The binder in this run, a nanobody, covered a patch of strands and loops on a probable Brix domain-containing ribosomal biogenesis protein from Methanobrevibacter. The strands offered mostly hydrophobic side chains, while the loops beside them carried several acidic residues, along with lysines and an exposed phenylalanine.

Target sequence: MLISTSRKPSQKTRKFCKTLARTTDSTSVNRGKMNMRELLLKALELDEINVAVVNEIKGNPSKITFYSNKGEVLLVLLISVSMDNNEKLNIAPSQLKIVSSFDKLNVLSDILDIDLVDIAEDNFIIISQDDDLVAKINFVNKFGEKLKFQINVKKILEAAHD

Starting nanobody: QVQLVESGGGLVQAGGSLRLSCGASGTNSDFNYFGWYRQASGKQRELVASIIGDDIEMYADSVKGRFTISRDNAKNTVYLQMNSLKPEDTAVYYCKARESKNGEKFEYWGQGTQVTVSS

Computed backbone of the complex, before any changes:
Amino acid sequence: MLISTSRKPSQKTRKFCKTLARTTDSTSVNRGKMNMRELLLKALELDEINVAVVNEIKGNPSKITFYSNKGEVLLVLLISVSMDNNEKLNIAPSQLKIVSSFDKLNVLSDILDIDLVDIAEDNFIIISQDDDLVAKINFVNKFGEKLKFQINVKKILEAAHD
Amino acid sequence: QVQLVESGGGLVQAGGSLRLSCGASGTNSDFNYFGWYRQASGKQRELVASIIGDDIEMYADSVKGRFTISRDNAKNTVYLQMNSLKPEDTAVYYCKARESKNGEKFEYWGQGTQVTVSS
């Protein structure tokens, strides 16, 4: 997946996108002056089938919109992020799996092109339901350590079918 | 030297319950993973339940809703509560613990405990 931002992102949003790329087997690119059409062309050039655009509120990453490389909206999430800027990730991207207990976000397996499994020992993304939120996304590295990097899903605004 | 000791195995009728325990001895442990595995005769060892840290629990589909993994923070002990047991749950059950520090992981296995579920 190709990851980018709104224009003129904060340093916090830039760090989030780099961390997200490393934890989802994705590529992060600077938005620069690219419009949406140019960003989709960049995804096609890099053989990426989907694009995520991160928007911010007051300098904080607050929304992720997932597009197909044809510009179709696949999923829209309102989020908050917990992370430690000094955390070593130790993810093996080519070996990533997804474990999910929240079916509404199982579409992320298709969006990220990462296999959904019922159980794993290490090197996986975990999607779980949360009582105070809609869901949480956590990460377990190749050494089986839970990362401090966490995405809180506050709301699912849109999920496209197909 | 870390040793893991499983206990609580035995013979039980189908529909019954057992509680397995796995205690760590020989060191203060900084374990970030516990897993319960089982091996039936003539089959490969399979992961059935795991806990990462104190709060991420996972279950194989074959045991989901019947088995519960839990951890005692004070005793470095992991438990497997097995309810609604079936003959196909018959296996040797092993616990695995992992400690991970600065890019190194150390894994430890118990010797196993037999669980036999009669029809």

All structures and binding outcomes here were computed by a model that judges predicted interfaces, and none was measured. Residues are numbered sequentially along each chain, without an antibody numbering scheme. Each variant was built on and compared with the template, the best design up to that point.

## Variant 1: position 98

Changing the binder's Arg98 to Glu, in CDR3, was predicted to be harmless. The arginine had formed a salt bridge with the target's Asp122 and a hydrogen bond to the backbone of Glu121. Glutamate lost both and put a negative charge near Glu121. The contacts did not explain why this was tolerated, and the template kept arginine.

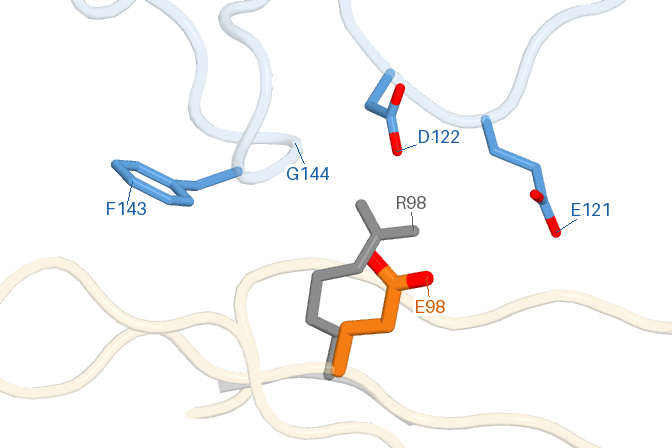
Arg98 to Glu near the target's Glu121 and Asp122, with the old side chain gray, the new one orange and target residues blue. In every panel, a dashed line is a polar contact in that particular model; some don't hold up in repeat predictions, and the text doesn't count them.

## Variant 2: positions 96 and 103

With Lys96 to Asn and Gly103 to Leu, both in CDR3, the modelled interaction got weaker. Leucine settled against the target's Phe143, but the shorter, neutral asparagine lost the salt bridge to Glu121. The binder's Arg98 picked up a bridge to that glutamate, while several backbone hydrogen bonds disappeared. Losing the lysine was a plausible cause, though neither change was tested alone.

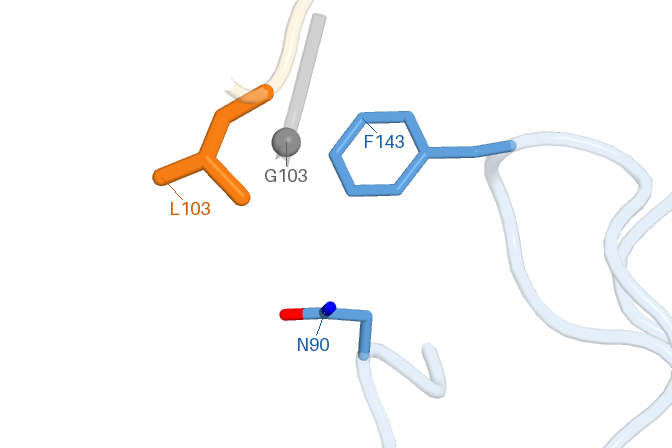
Gly103 to Leu, shown with the target's Asn90 and Phe143.

## Variant 3: position 56

Ile56 to Val, in CDR2, left the modelled interaction about the same. Valine is one carbon smaller, yet it still rested against the target's Ile126 and Lys146, suggesting that the extra carbon added little. The template stayed as it was.

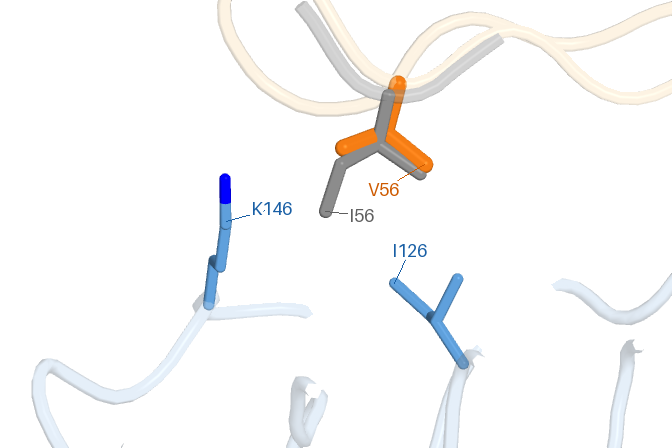
Ile56 to Val beside the target's Ile126 and Lys146.

## Variant 4: positions 59 and 100

Tyr59 to Phe in CDR2 and Ser100 to Thr in CDR3 were together expected to make little difference. Either ring at 59 only grazed the target's Asp118 and Ile119. Threonine preserved serine's hydrogen bond to the Phe143 backbone and its contact with Glu145, and added packing against Phe143. Neither change was kept.

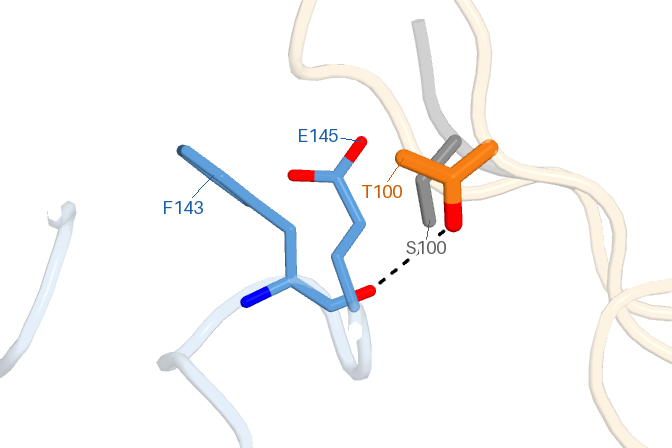
Ser100 to Thr next to the target's Phe143 and Glu145.

## Variant 5: position 33

Tyr33 to Ala, in CDR1, was predicted to be helpful. The tyrosine had only brushed the target's Glu121, and alanine made no lasting contact. Next door, however, the binder's Asn32 gained a hydrogen bond to the backbone of Gly144. Removing a bulky, underused ring may have let the loop sit better. This variant became the template.

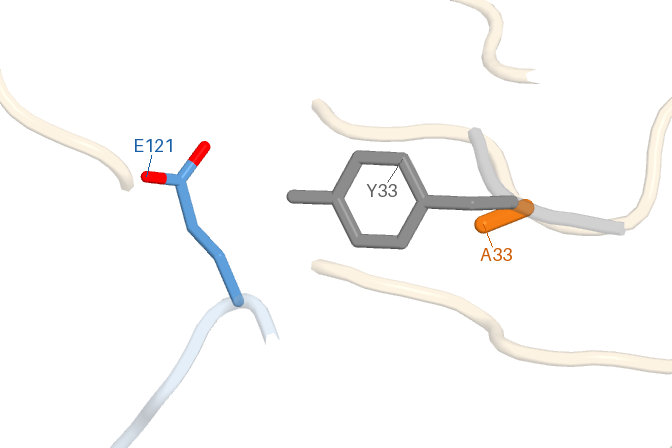
Tyr33 to Ala near the target's Glu121.

## Variant 6: positions 59 and 98

Pairing Tyr59 to Phe with Arg98 to Lys had no clear effect on predicted binding. Position 59 remained peripheral. Lysine retained arginine's backbone hydrogen bond and salt bridge to the target's Glu121 and also reached Asp122, while the binder's Asn32 lost its bond to Gly144. As with glutamate earlier, position 98 seemed forgiving, and the template was unchanged.

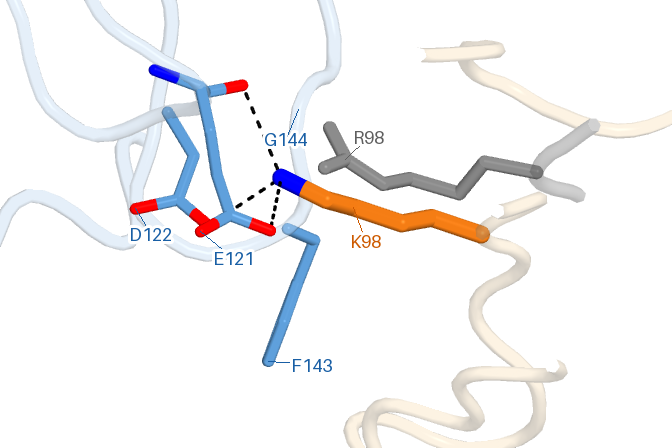
Arg98 to Lys, shown with the target's Glu121, Asp122, Phe143 and Gly144.

## Variant 7: positions 58 and 105

Met58 to Phe in CDR2, combined with Lys105 to Ile in CDR3, was expected to hurt. Phenylalanine touched the same hydrophobic target residues as methionine: Val99, Ile119, Phe124 and Ile126. Isoleucine lay against Phe143 but gave up the salt bridge to Asp122, and the binder's Asn32 and Asp61 lost hydrogen bonds. The missing charge, the rigid ring or both could have been responsible.

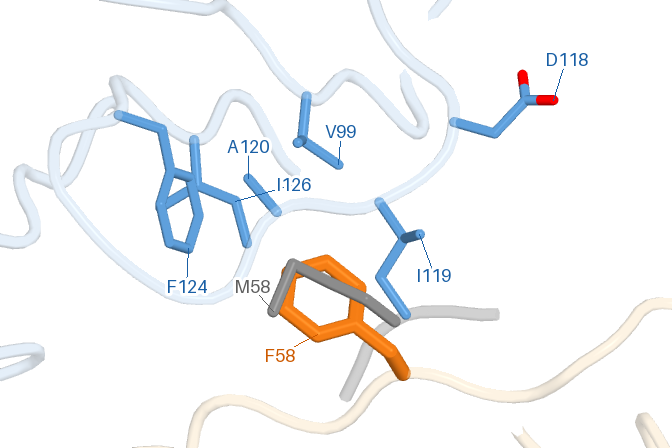
Met58 to Phe among the target's Val99, Ile119, Phe124 and Ile126.

## Variant 8: position 50

The CDR2 change Ser50 to Ala was predicted to be harmless. Both small side chains made only glancing contact with the target's Ile119, so the hydroxyl apparently contributed little. The template kept serine.

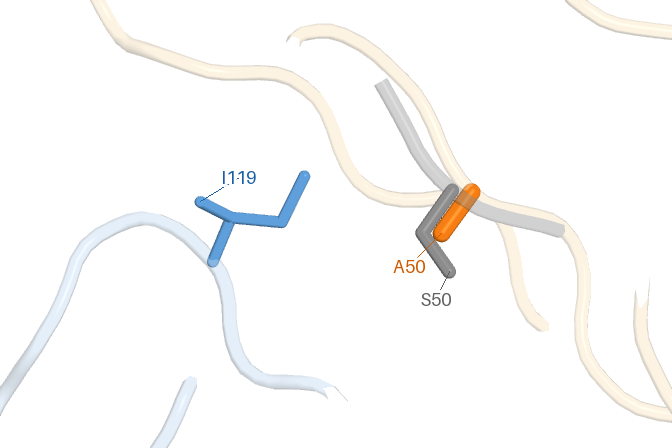
Ser50 to Ala near the target's Ile119.

## Variant 9: position 58

The modelled interaction held steady with Met58 to Val. The shorter side chain stayed on the target's Ile119 and Phe124 but no longer reached Val99 or Ile126. Full coverage of this hydrophobic patch therefore seemed unnecessary, though methionine remained in the template.

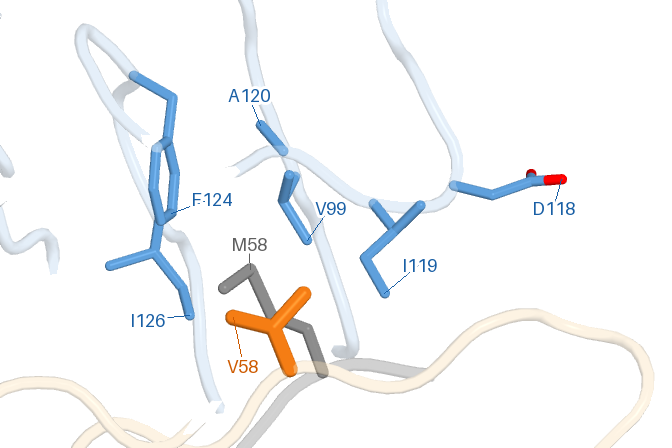
Met58 to Val facing the target's Val99, Ile119, Phe124 and Ile126.

## Variant 10: positions 52 and 56

When Ile52 to Phe joined Ile56 to Val in CDR2, the modelled interaction got stronger. Phenylalanine took over isoleucine's place against the target's Phe124 and Val140, while valine kept Ile126 and Lys146 and added Asn138. Valine alone had been neutral on an earlier template, which pointed to the ring covering the hydrophobic surface better, although the two may have cooperated. Both entered the template.

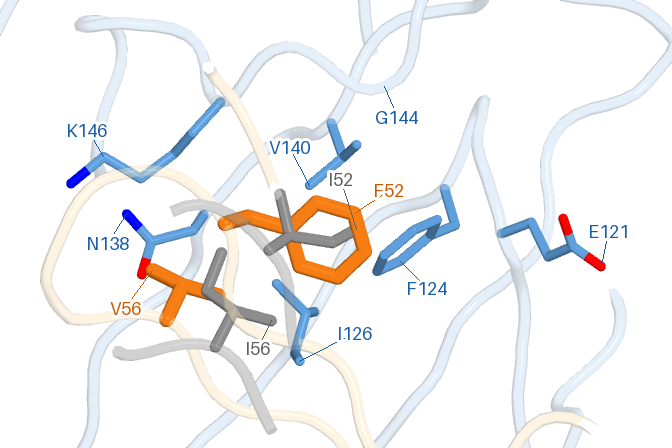
Ile52 to Phe and Ile56 to Val against the target's Phe124, Ile126, Asn138, Val140 and Lys146.

## Variant 11: position 32

Asn32 to Ser, in CDR1, was expected neither to help nor to hurt. Both small polar residues leaned on the target's Glu145, and no other contact shifted. Asparagine stayed.

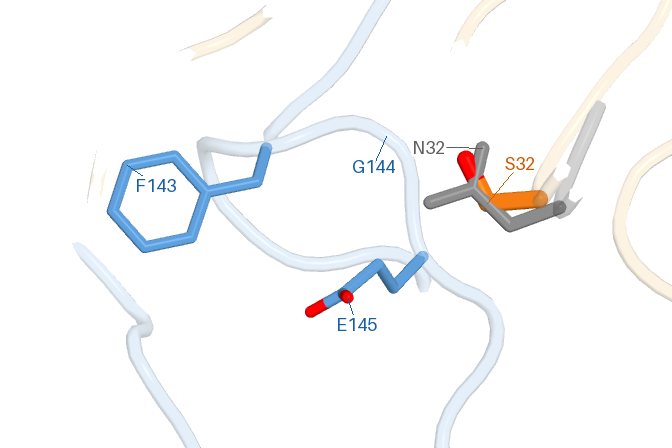
Asn32 to Ser beside the target's Phe143, Gly144 and Glu145.

## Variant 12: positions 52 and 53

Phe52 to Ile together with Gly53 to Arg, both in CDR2, was predicted to be very harmful. Isoleucine still met the target's Phe124 and Val140, but the binder's Val56 lost Asn138 and its Met58 lost Ala120. Arginine found no stable partner at a spot where glycine had skimmed the target's Lys146. Beyond the loss of the ring, a long positive side chain may have strained the loop or been repelled by that lysine.

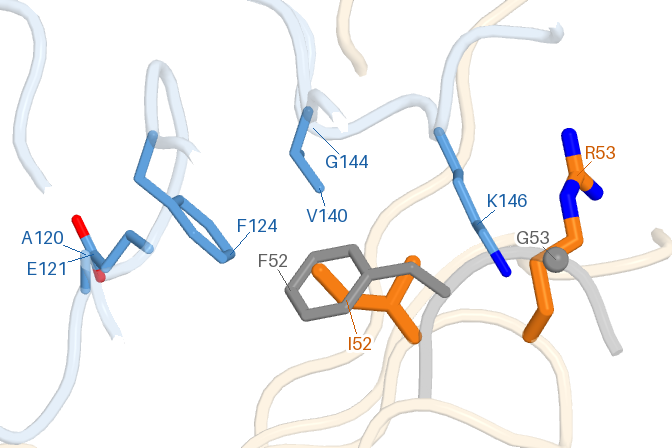
Phe52 to Ile and Gly53 to Arg, shown with the target's Phe124, Val140 and Lys146.

## Variant 13: positions 55 and 100

Predicted binding hardly moved with Asp55 to Glu in CDR2 and Ser100 to Thr. The longer acid switched its salt bridge from the target's Lys146 to Lys136, while still touching Lys146. Threonine traded serine's hydrogen bond to Glu145 for packing on Phe143. These looked like even exchanges, and neither was carried forward.

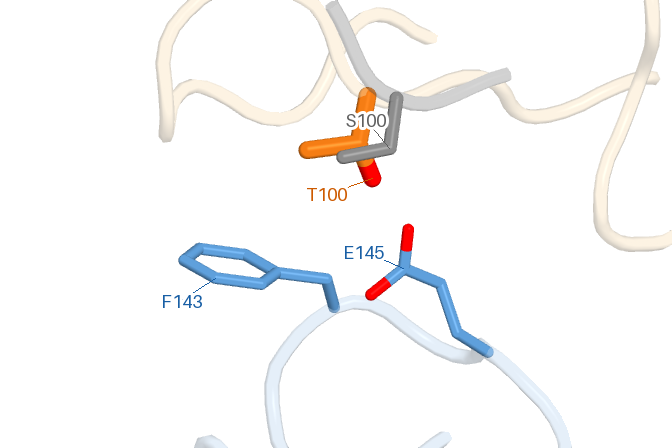
Ser100 to Thr by the target's Phe143 and Glu145.

## Variant 14: positions 52 and 100

The modelled interaction got much weaker with Phe52 to Arg and Ser100 to Gly. Arginine kept contact with the target's Val140 and bonded to the Gly144 backbone, but left Phe124. Glycine lost the hydrogen bond to Glu145, and the binder's Asp54 replaced Asp55 as the partner of Lys146. A charge on hydrophobic surface was a likely problem, although glycine may also have loosened CDR3.

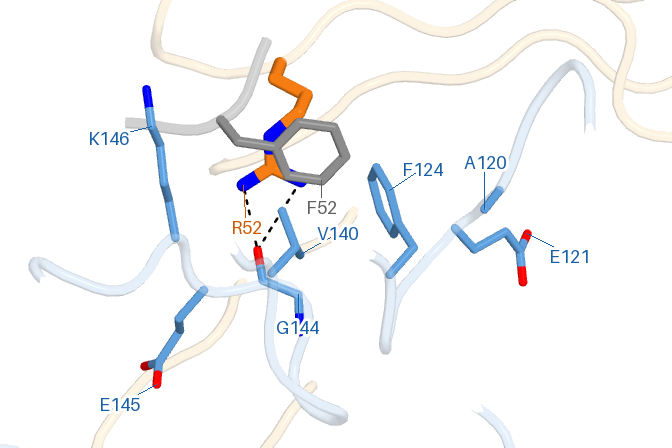
Phe52 to Arg near the target's Phe124, Val140 and Gly144.

## Variant 15: positions 58 and 100

Met58 to Val plus Ser100 to Tyr was predicted to be harmful. Valine remained on the target's hydrophobic patch, losing Ala120 and gaining Ile126. Tyrosine lay against Phe143 and Glu145 without serine's hydrogen bond. Valine's earlier neutrality cast suspicion on the bulky tyrosine, but the template had changed since then.

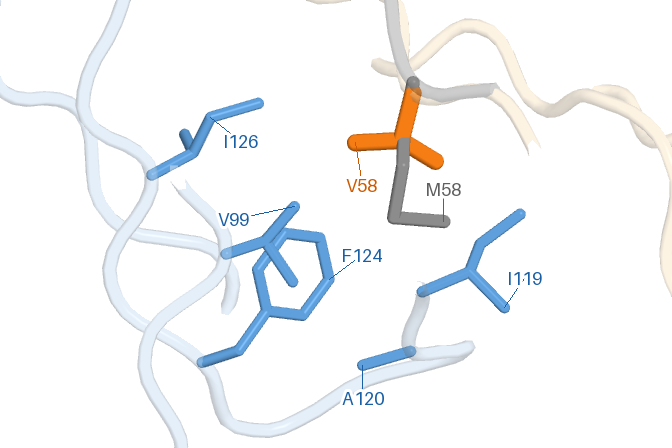
Met58 to Val with the target's Val99, Ile119, Ala120, Phe124 and Ile126.

## Variant 16: positions 32 and 58

Asn32 to Leu and Met58 to Tyr were together expected to hurt badly. Leucine kept the contact with the target's Glu145, but offered that acid no polar group. Tyrosine bonded to the Asp118 backbone and reached Ile126, while losing Ala120 and Phe124. This second setback involving a ring at 58 hinted at a poor fit, though each had come with another change.

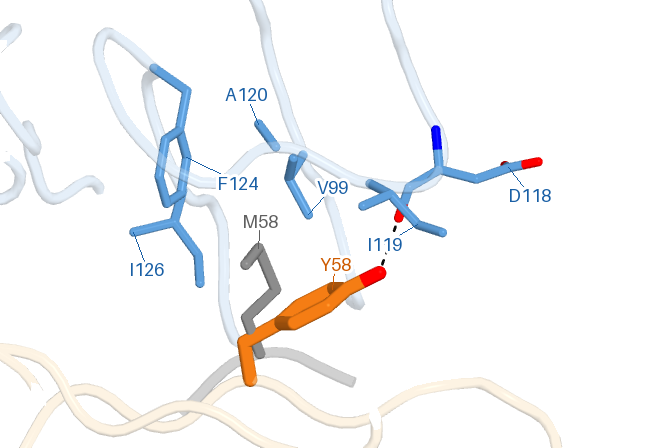
Met58 to Tyr among the target's Asp118, Ile119, Ala120, Phe124 and Ile126.

## Variant 17: positions 32 and 58

Asn32 to His with Met58 to Gln was expected to help. Histidine kept the contact with the target's Glu145, packed against Gly144 and hydrogen-bonded to its backbone. Glutamine, slender and flexible like methionine, let go of Val99 but stayed on Ile119 and Phe124 and bonded to the Ala120 backbone. The binder's Asp61 also regained its backbone bond to Asp118. Both new side chains combined packing with a hydrogen bond, a plausible reason for the gain, though their shares could not be separated. Both were kept.

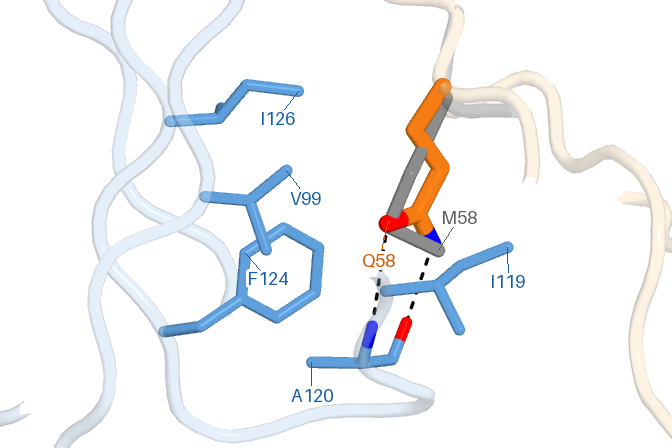
Met58 to Gln beside the target's Ile119, Ala120 and Phe124.

## What the predictions favor

Variant 17 was the best design overall, with a confidently modelled interface and predicted binding far stronger than at the start. It carried Asn32 to His, Tyr33 to Ala, Ile52 to Phe, Ile56 to Val and Met58 to Gln.

Final nanobody: QVQLVESGGGLVQAGGSLRLSCGASGTNSDFHAFGWYRQASGKQRELVASIFGDDVEQYADSVKGRFTISRDNAKNTVYLQMNSLKPEDTAVYYCKARESKNGEKFEYWGQGTQVTVSS

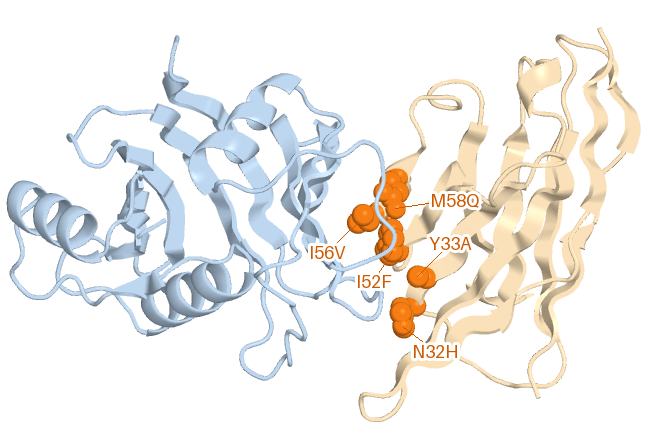
The whole final complex, with the target pale blue, the binder pale orange and side chains that differ from the start as orange spheres.

The predictions favored hydrophobic cover for the target's strands: an aromatic ring at binder position 52 over Phe124 and Val140, and a compact aliphatic residue at 56 against Ile126. At the loop edges, they favored His32 and Gln58 as a pair, bonding to the target's Gly144 and Ala120 backbones. A small residue at 33 was the only improvement made in isolation.

Around this core, the binder's Lys96 and Lys105 paired with the target's Glu121 and Asp122, and an acid at 55 met a target lysine. Framework residues Tyr37, Leu47 and Asp61 contacted the loop from Asp118 to Glu121 but were never varied. Positions 50, 59 and 98 tolerated the replacements tried.

The warnings all came from paired changes and were therefore less certain. The predictions argued against removing either binder lysine, placing arginine at 52 or 53, leucine at 32 or a ring at 58, and straying from a small hydroxyl side chain at 100.